Exploring a minibinder for a Streptomyces Scr1 family regulator

A phenylalanine on the target's first strand sits where a helix and a strand of the binder meet. The target is an Scr1 family toxin-antitoxin system antitoxin-like transcriptional regulator from Streptomyces, possibly a single domain of it. All structures and binding effects here are calculated, and none is measured.

Target: MASFVLYEAVLRSPQADAHQLRHLLEASRLRNVVVQVLPFERAIPAALMGPMVLLETRDHERFAFTESPLASELSADPGAVSRVTERLSMIRTQALSPDESARFIERMVNQS

Starting binder: PPPLMTPYEVLRAEVDLIQRGPLTHVDAYFPPPPPEMTEEAREKVRQFHDLLRRLLAEAEAEAQ

Backbone model:
Amino acid sequence: MASFVLYEAVLRSPQADAHQLRHLLEASRLRNVVVQVLPFERAIPAALMGPMVLLETRDHERFAFTESPLASELSADPGAVSRVTERLSMIRTQALSPDESARFIERMVNQS
Amino acid sequence: PPPLMTPYEVLRAEVDLIQRGPLTHVDAYFPPPPPEMTEEAREKVRQFHDLLRRLLAEAEAEAQ
């Protein structure tokens, strides 16, 4: 299962050409992939700190990754995993629903 | 040293790893473009990107 939240600025970056946006829409239609957009008006302070990632391998290893202007951390420590889980939950609560997010991305593809 | 992956390259790698099976779970937030990073921060980002690359390489070897 994969769940992604993309801040609106990522979708408006020079890297977000029509090919990348179409791939994002295709990924969002996969049964085990959820894609959500965090629009500019929904940004909370935590959303401006940096990337946050949780991974679990098929060998049951869990990793948390965070990046900030002051520090980055790649850690399997349960405390780090818990902190990143909390922050991701806060950000996801503010994001558009998966359906709203797909429509948002479709509008951007049509405007490119 | 090799360049860092872009957010779209990271997302593609993570989707591929979920579809192929090396990862069972991914939960990720992709932020606004980062400001300047310290060398320590860049090294940790590189370690994360290298982890993704290693998992992809292992999945490719298994498909052989």

The 64-residue binder has two helices and an intervening strand that pairs with target strands on both sides. Replacements are always in the binder. Each mutant is built on, and compared with, the best design so far, whose sequence changes only where stated.

Q: What does p.Pro33Trp do in the loop after the binder's strand?

A: It is predicted to be harmless. Proline has no stable partner, whereas tryptophan lies against target Pro51, Phe65 and Glu67. The added contact brings no clear gain.

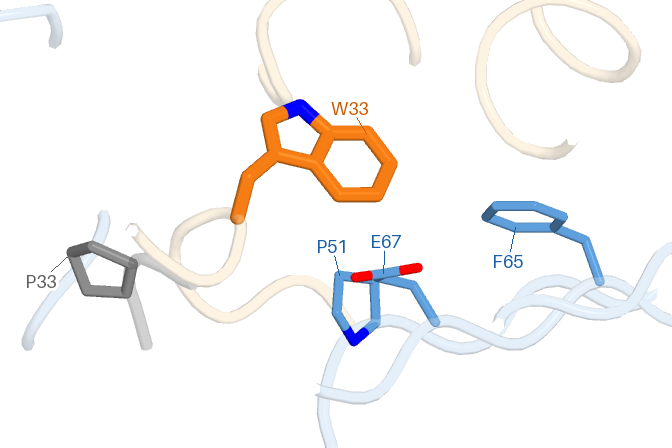
Binder p.Pro33Trp near target Pro51, Phe65 and Glu67, with the old side chain gray, the new orange and target residues blue. In every panel, a dashed line is a polar contact in that particular model; the text goes by what most predictions agree on, which may be fewer bonds.

Q: How does p.Leu23Lys fare, just before the strand?

A: It underperforms in silico. Leucine rests on target Leu55 and Thr57, while lysine moves to target Arg58, and nearby backbone hydrogen bonds disappear. Trading a nonpolar contact for a like-charged neighbor probably unsettles this loop.

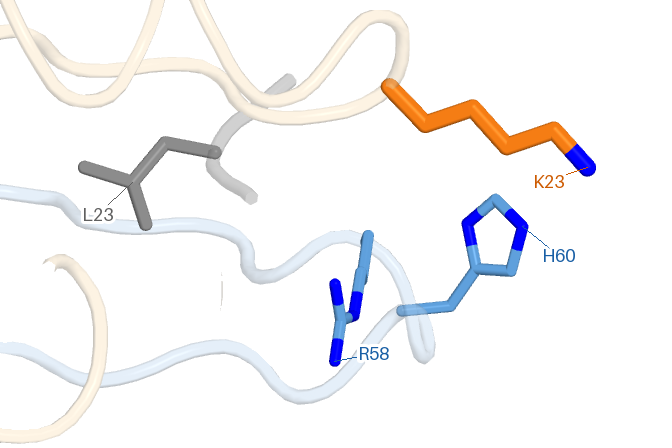
Binder p.Leu23Lys with target Arg58 and His60.

Q: What about p.Leu11Arg in the first helix?

A: Predicted affinity is about unchanged. Leucine touches target Phe4, Leu6 and Leu24, and arginine keeps only Phe4. The contacts do not explain this tolerance.

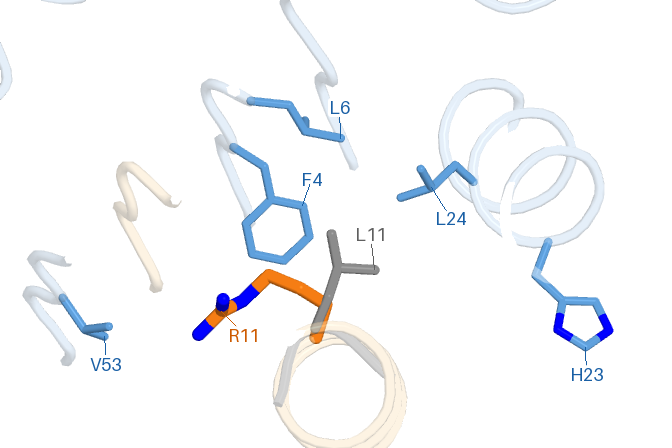
Binder p.Leu11Arg near target Phe4, Leu6 and Leu24.

Q: What follows from p.Tyr8Arg in the first helix with p.Ala28Gly in the strand?

A: The calculation strongly disfavors the pair. Tyrosine hydrogen-bonds to the target's Val10 backbone and contacts Val10, Gln15, Ala16 and Gln20; arginine retains only Gln20. Glycine keeps the strand pairing but loses alanine's contact with target Phe4 and Val53. Either loss could be responsible.

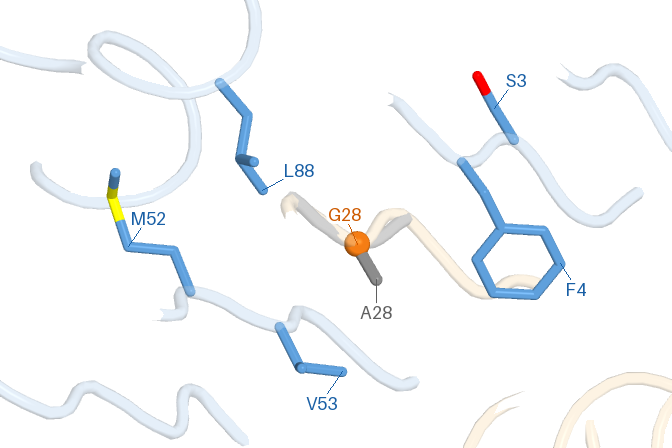
Binder p.Ala28Gly near target Phe4 and Val53.

Q: Does p.Pro32Ile, after the strand, matter?

A: The mutant performs much the same in silico. The side chain shifts from target Tyr7 to Ala9, apparently exchanging one modest nonpolar contact for another.

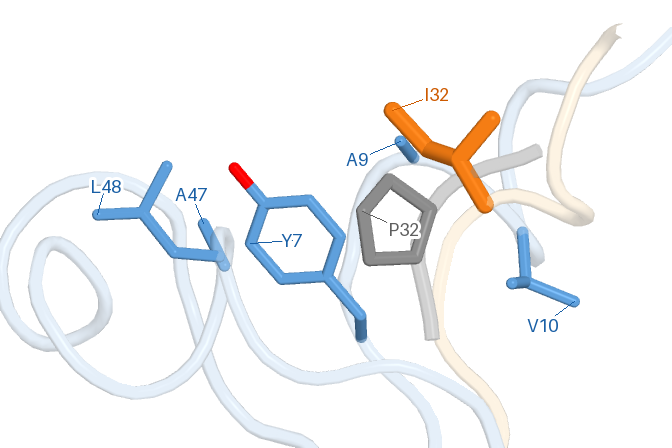
Binder p.Pro32Ile near target Tyr7 and Ala9.

Q: What happens with p.Gln19Glu in the first helix and p.Tyr29Leu in the strand?

A: Together they are predicted to be harmless. Glutamate largely gives up glutamine's contact with target Leu30 and hydrogen bond to Asn32. Leucine loses tyrosine's reach to target Leu38 and Ala47 but still meets Val5, Tyr7, Met52 and Ile91, which may suffice.

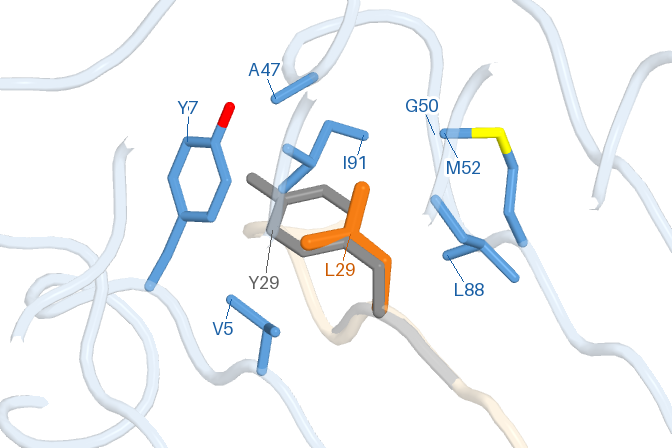
Binder p.Tyr29Leu among target Val5, Tyr7, Met52 and Ile91.

Q: How does p.Val15Leu in the first helix combine with p.Ala28Leu in the strand?

A: Predicted affinity is far lower. Binder Leu15 adds target Val33 to its Phe4 contact, and binder Leu28 keeps alanine's partners, but binder Phe30 loses target Phe4. Crowding around that ring is plausible, though neither replacement is tested alone.

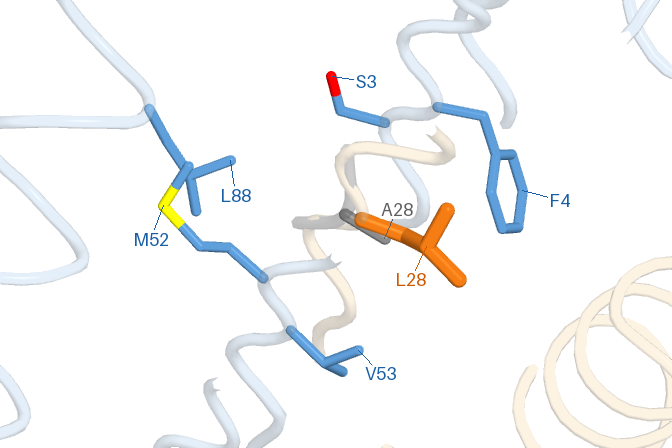
Binder p.Ala28Leu beside target Phe4 and Val53.

Q: What comes of p.Pro22Met before the strand and p.Lys44Ala in the second helix?

A: This mutant outperforms in silico and becomes the best design so far. Methionine keeps proline's backbone hydrogen bond with target Arg58 and also lies against that residue. Alanine retains lysine's contact with target Ser72 and adds Glu73. Both carry forward, and their contributions cannot be separated.

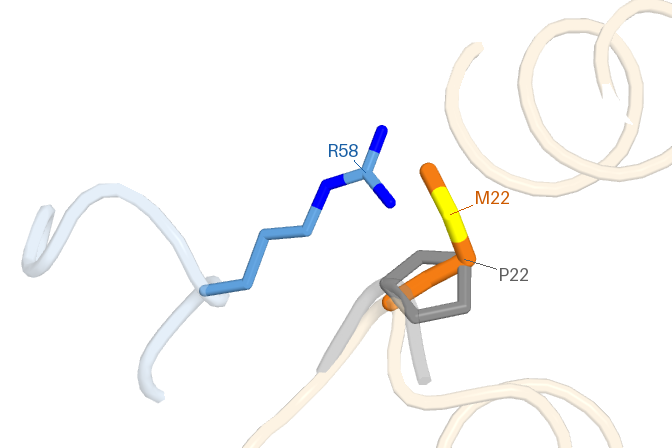
Binder p.Pro22Met beside target Arg58.

Q: What about p.Pro34Leu after the strand with p.Leu51Ala in the second helix?

A: The pair is predicted to impair binding. Binder position 34 only grazes the target with either residue. Binder Leu51 covers target Leu55, Phe63 and Leu74, whereas alanine scarcely reaches Leu74, so uncovering this hydrophobic patch is the likelier cause.

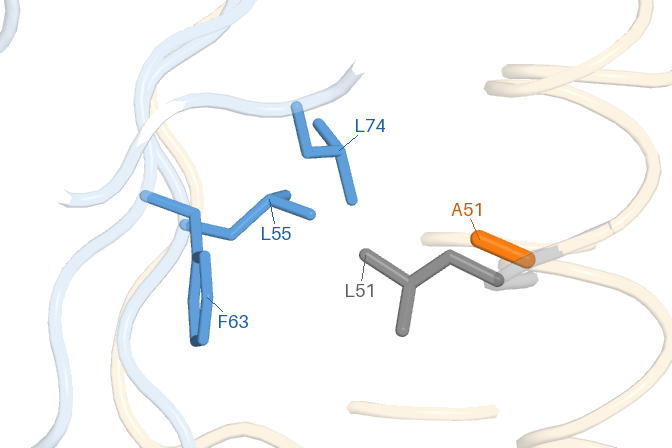
Binder p.Leu51Ala facing target Leu55, Phe63 and Leu74.

Q: How do p.Met22Asn in the loop and p.Leu52Ser in the second helix fare?

A: The calculation disfavors them. Asparagine keeps the backbone bond to target Arg58 but loses methionine's packing there, and serine drops leucine's faint contact with target Leu55. Either more polar side chain might contribute.

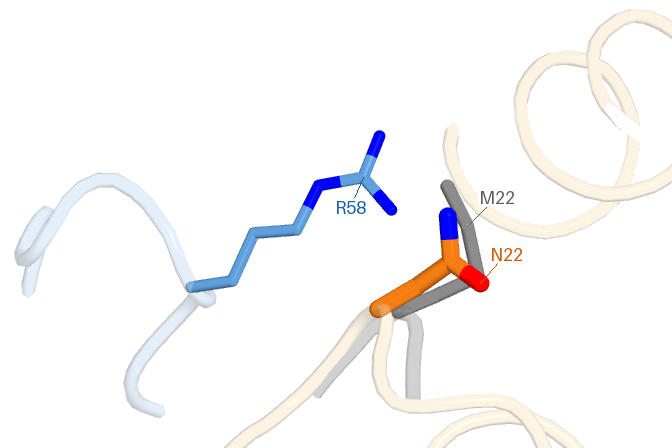
Binder p.Met22Asn beside target Arg58.

Q: What results from p.Glu14Arg in the first helix and p.Asp27Asn in the strand?

A: They are predicted to be very harmful. Arginine keeps glutamate's contact with target Phe4 and adds Val53. Asparagine replaces aspartate's salt bridge to target Arg92 with a hydrogen bond. Losing the charge pair may matter, as may placing arginine against nonpolar residues.

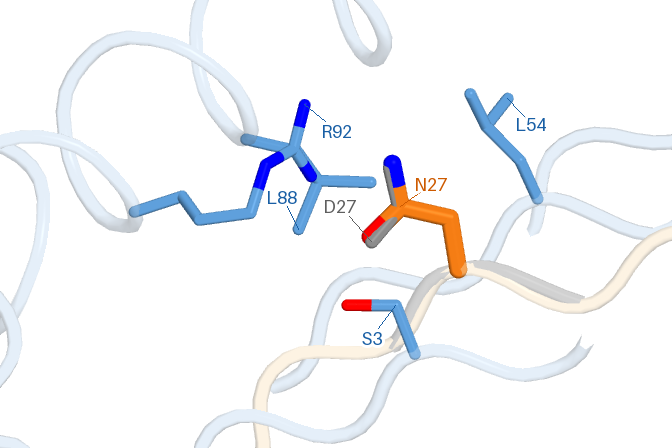
Binder p.Asp27Asn near target Leu88 and Arg92.

Q: And p.Asp27Tyr in the strand with p.Leu52Met in the second helix?

A: Predicted affinity is lower. Tyrosine lies against target Ser3 and Leu54, abandoning Leu88 and the Arg92 salt bridge. Methionine, like leucine, only brushes target Leu55, so suspicion falls mainly on the strand replacement.

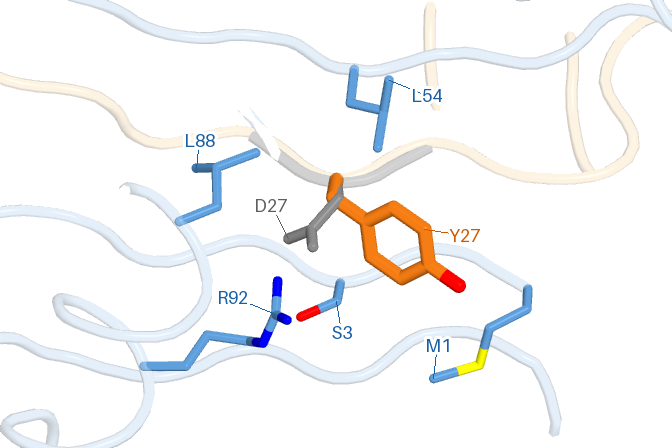
Binder p.Asp27Tyr near target Ser3, Leu54 and Arg92.

Q: What does p.Leu51Met do in the second helix?

A: It is predicted to improve binding and is carried into the best design so far. Methionine meets the same target residues as leucine: Leu55, Phe63 and Leu74. Its flexible, unbranched chain may fit them better, although the contacts alone do not show why.

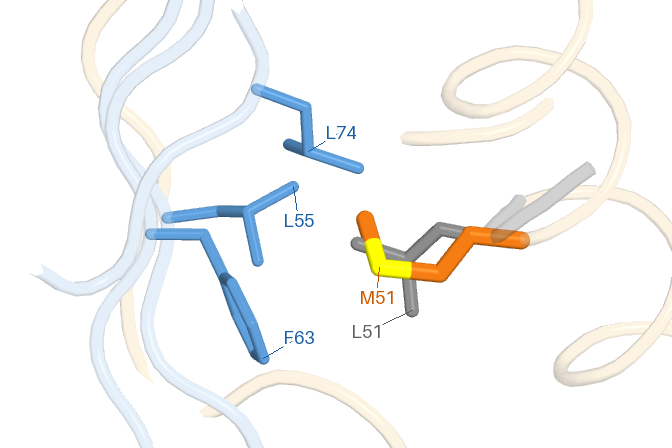
Binder p.Leu51Met against target Leu55, Phe63 and Leu74.

Q: How do p.Tyr8Lys in the first helix and p.Val45Leu in the second perform?

A: They underperform in silico. Lysine keeps target Gln20 but loses tyrosine's bond to Val10 and contacts with Gln15, Ala16 and Leu24. Leucine retains valine's contact with target Phe65 but not Glu67. A charge may suit the partly nonpolar site at binder position 8 poorly, but the effects are entangled.

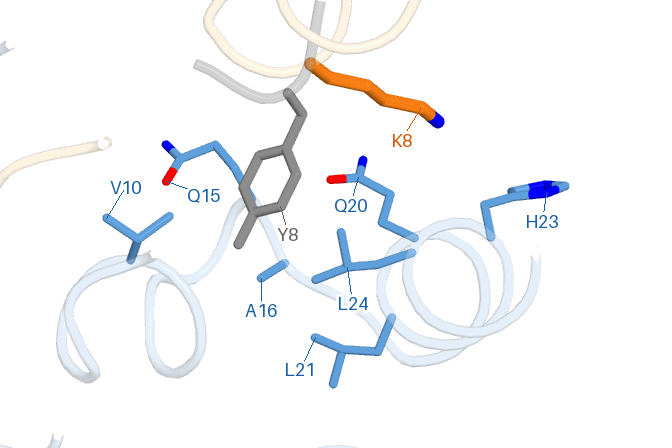
Binder p.Tyr8Lys near target Val10, Ala16 and Gln20.

Q: What about p.Tyr8Leu alone?

A: The calculation shows no clear preference. Leucine nestles against target Val10 and Ala16 without tyrosine's hydrogen bond, suggesting that nonpolar contact can be enough here.

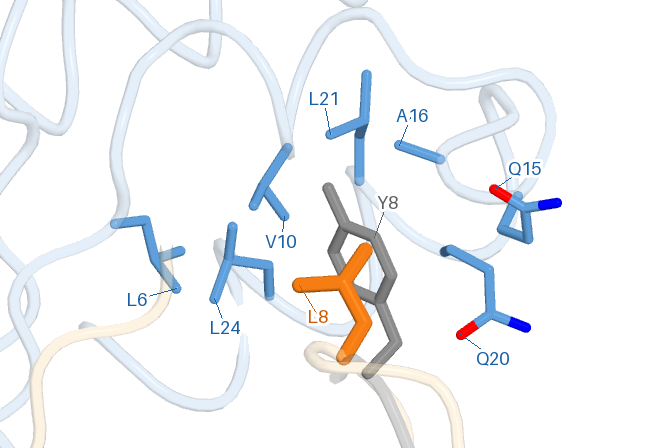
Binder p.Tyr8Leu near target Val10 and Ala16.

Q: What is the effect of p.Gln19Phe in the first helix?

A: Predicted affinity falls sharply. Phenylalanine finds no lasting partner in place of target Leu30 and Asn32, and the helix's other end loses contacts too. Glutamate also weakened the Leu30 and Asn32 contacts yet was tolerated in its pair, so the ring's bulk or hydrophobicity may be the problem.

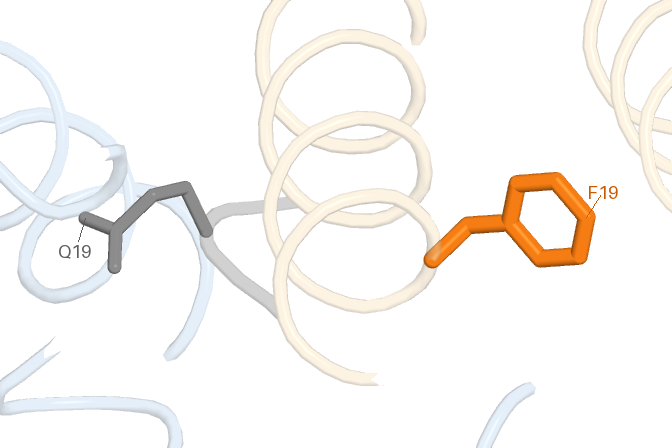
Binder p.Gln19Phe, with no target residue close enough to draw.

Q: How does p.Tyr8Ile in the first helix combine with p.Asp27Leu in the strand?

A: The mutant underperforms badly in silico. Isoleucine keeps only target Ala16 and Gln20. Leucine stays paired with target Leu54 but loses Leu88 and the Arg92 salt bridge. Since binder position 8 tolerates leucine, the missing aspartate is a reasonable suspect, though isoleucine's branching could also hurt the helix.

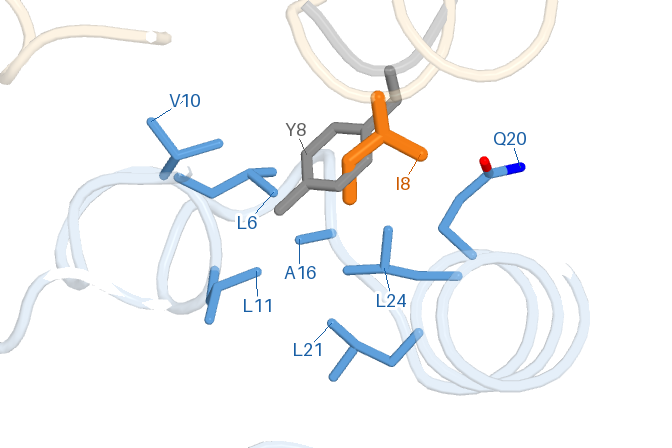
Binder p.Tyr8Ile near target Ala16 and Gln20.

Q: What about p.Tyr8Phe in the first helix with p.Tyr29Asn in the strand?

A: This combination is predicted to be harmful. Phenylalanine preserves most of tyrosine's packing without its hydrogen bond. Asparagine hydrogen-bonds to target Tyr7 and the Gly50 and Met52 backbone but leaves Val5, Leu38 and Ala47. The new bonds may not repay burying a polar group in this greasy pocket.

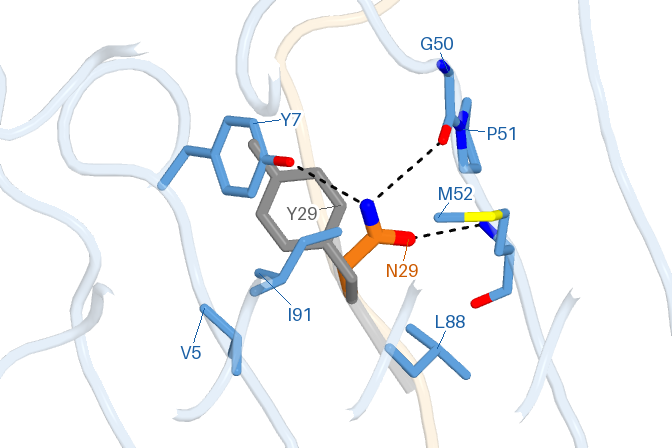
Binder p.Tyr29Asn among target Tyr7, Gly50 and Met52.

Q: How does p.Met22Lys fare in the loop before the strand?

A: It is disfavored by the calculation. The backbone bond with target Arg58 survives, but methionine's packing gives way to a positive charge beside that arginine, making repulsion a likely explanation.

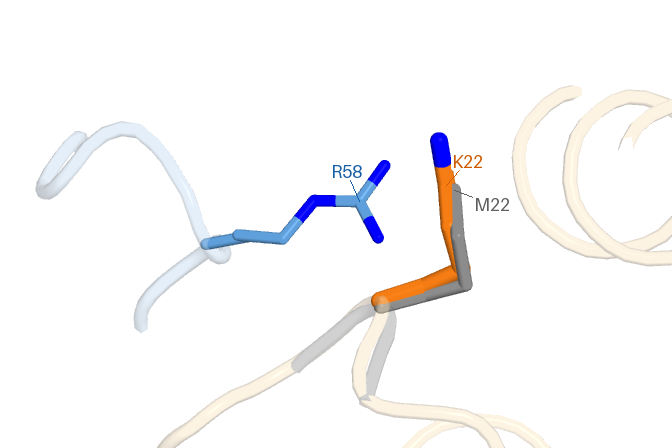
Binder p.Met22Lys beside target Arg58.

The best design overall carries p.Pro22Met, p.Lys44Ala and p.Leu51Met. It far outperforms the start in silico, and its interface is predicted with confidence.

Final binder: PPPLMTPYEVLRAEVDLIQRGMLTHVDAYFPPPPPEMTEEAREAVRQFHDMLRRLLAEAEAEAQ

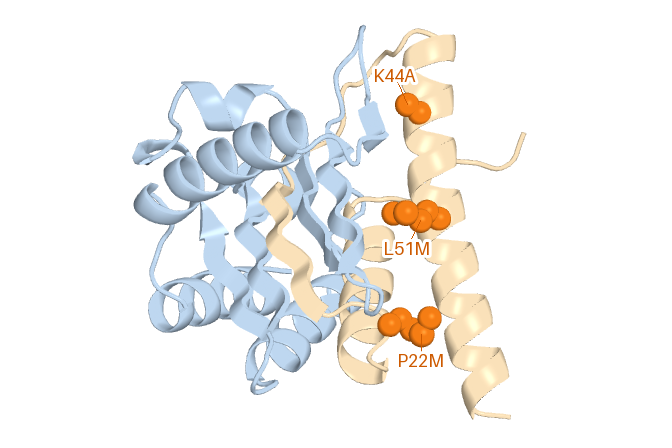
The final complex, with the target pale blue, the binder pale orange and changed side chains as orange spheres.

The predictions favor a binder whose strand, residues 24 to 30, pairs with the target's Met1 to Tyr7 and Met52 to Glu56 segments. Along it, they prefer aspartate at 27 facing target Arg92, alanine at 28 beside target Phe4, and tyrosine or leucine in the pocket at 29, although this evidence comes from paired replacements.

Around the strand, the calculations favor methionine at binder position 51 over target Leu55, Phe63 and Leu74, leucine at 23, and methionine at 22 together with alanine at 44. Binder position 8 accepts tyrosine or leucine, while 11, 32 and 33 tolerate the changes tried. The clearest things to avoid are lysine at 22 or 23, near target Arg58, and phenylalanine at 19. Paired mutants also caution against a positive charge at 8, removing the acid at 27, resizing 28, asparagine at 29 and shrinking 51.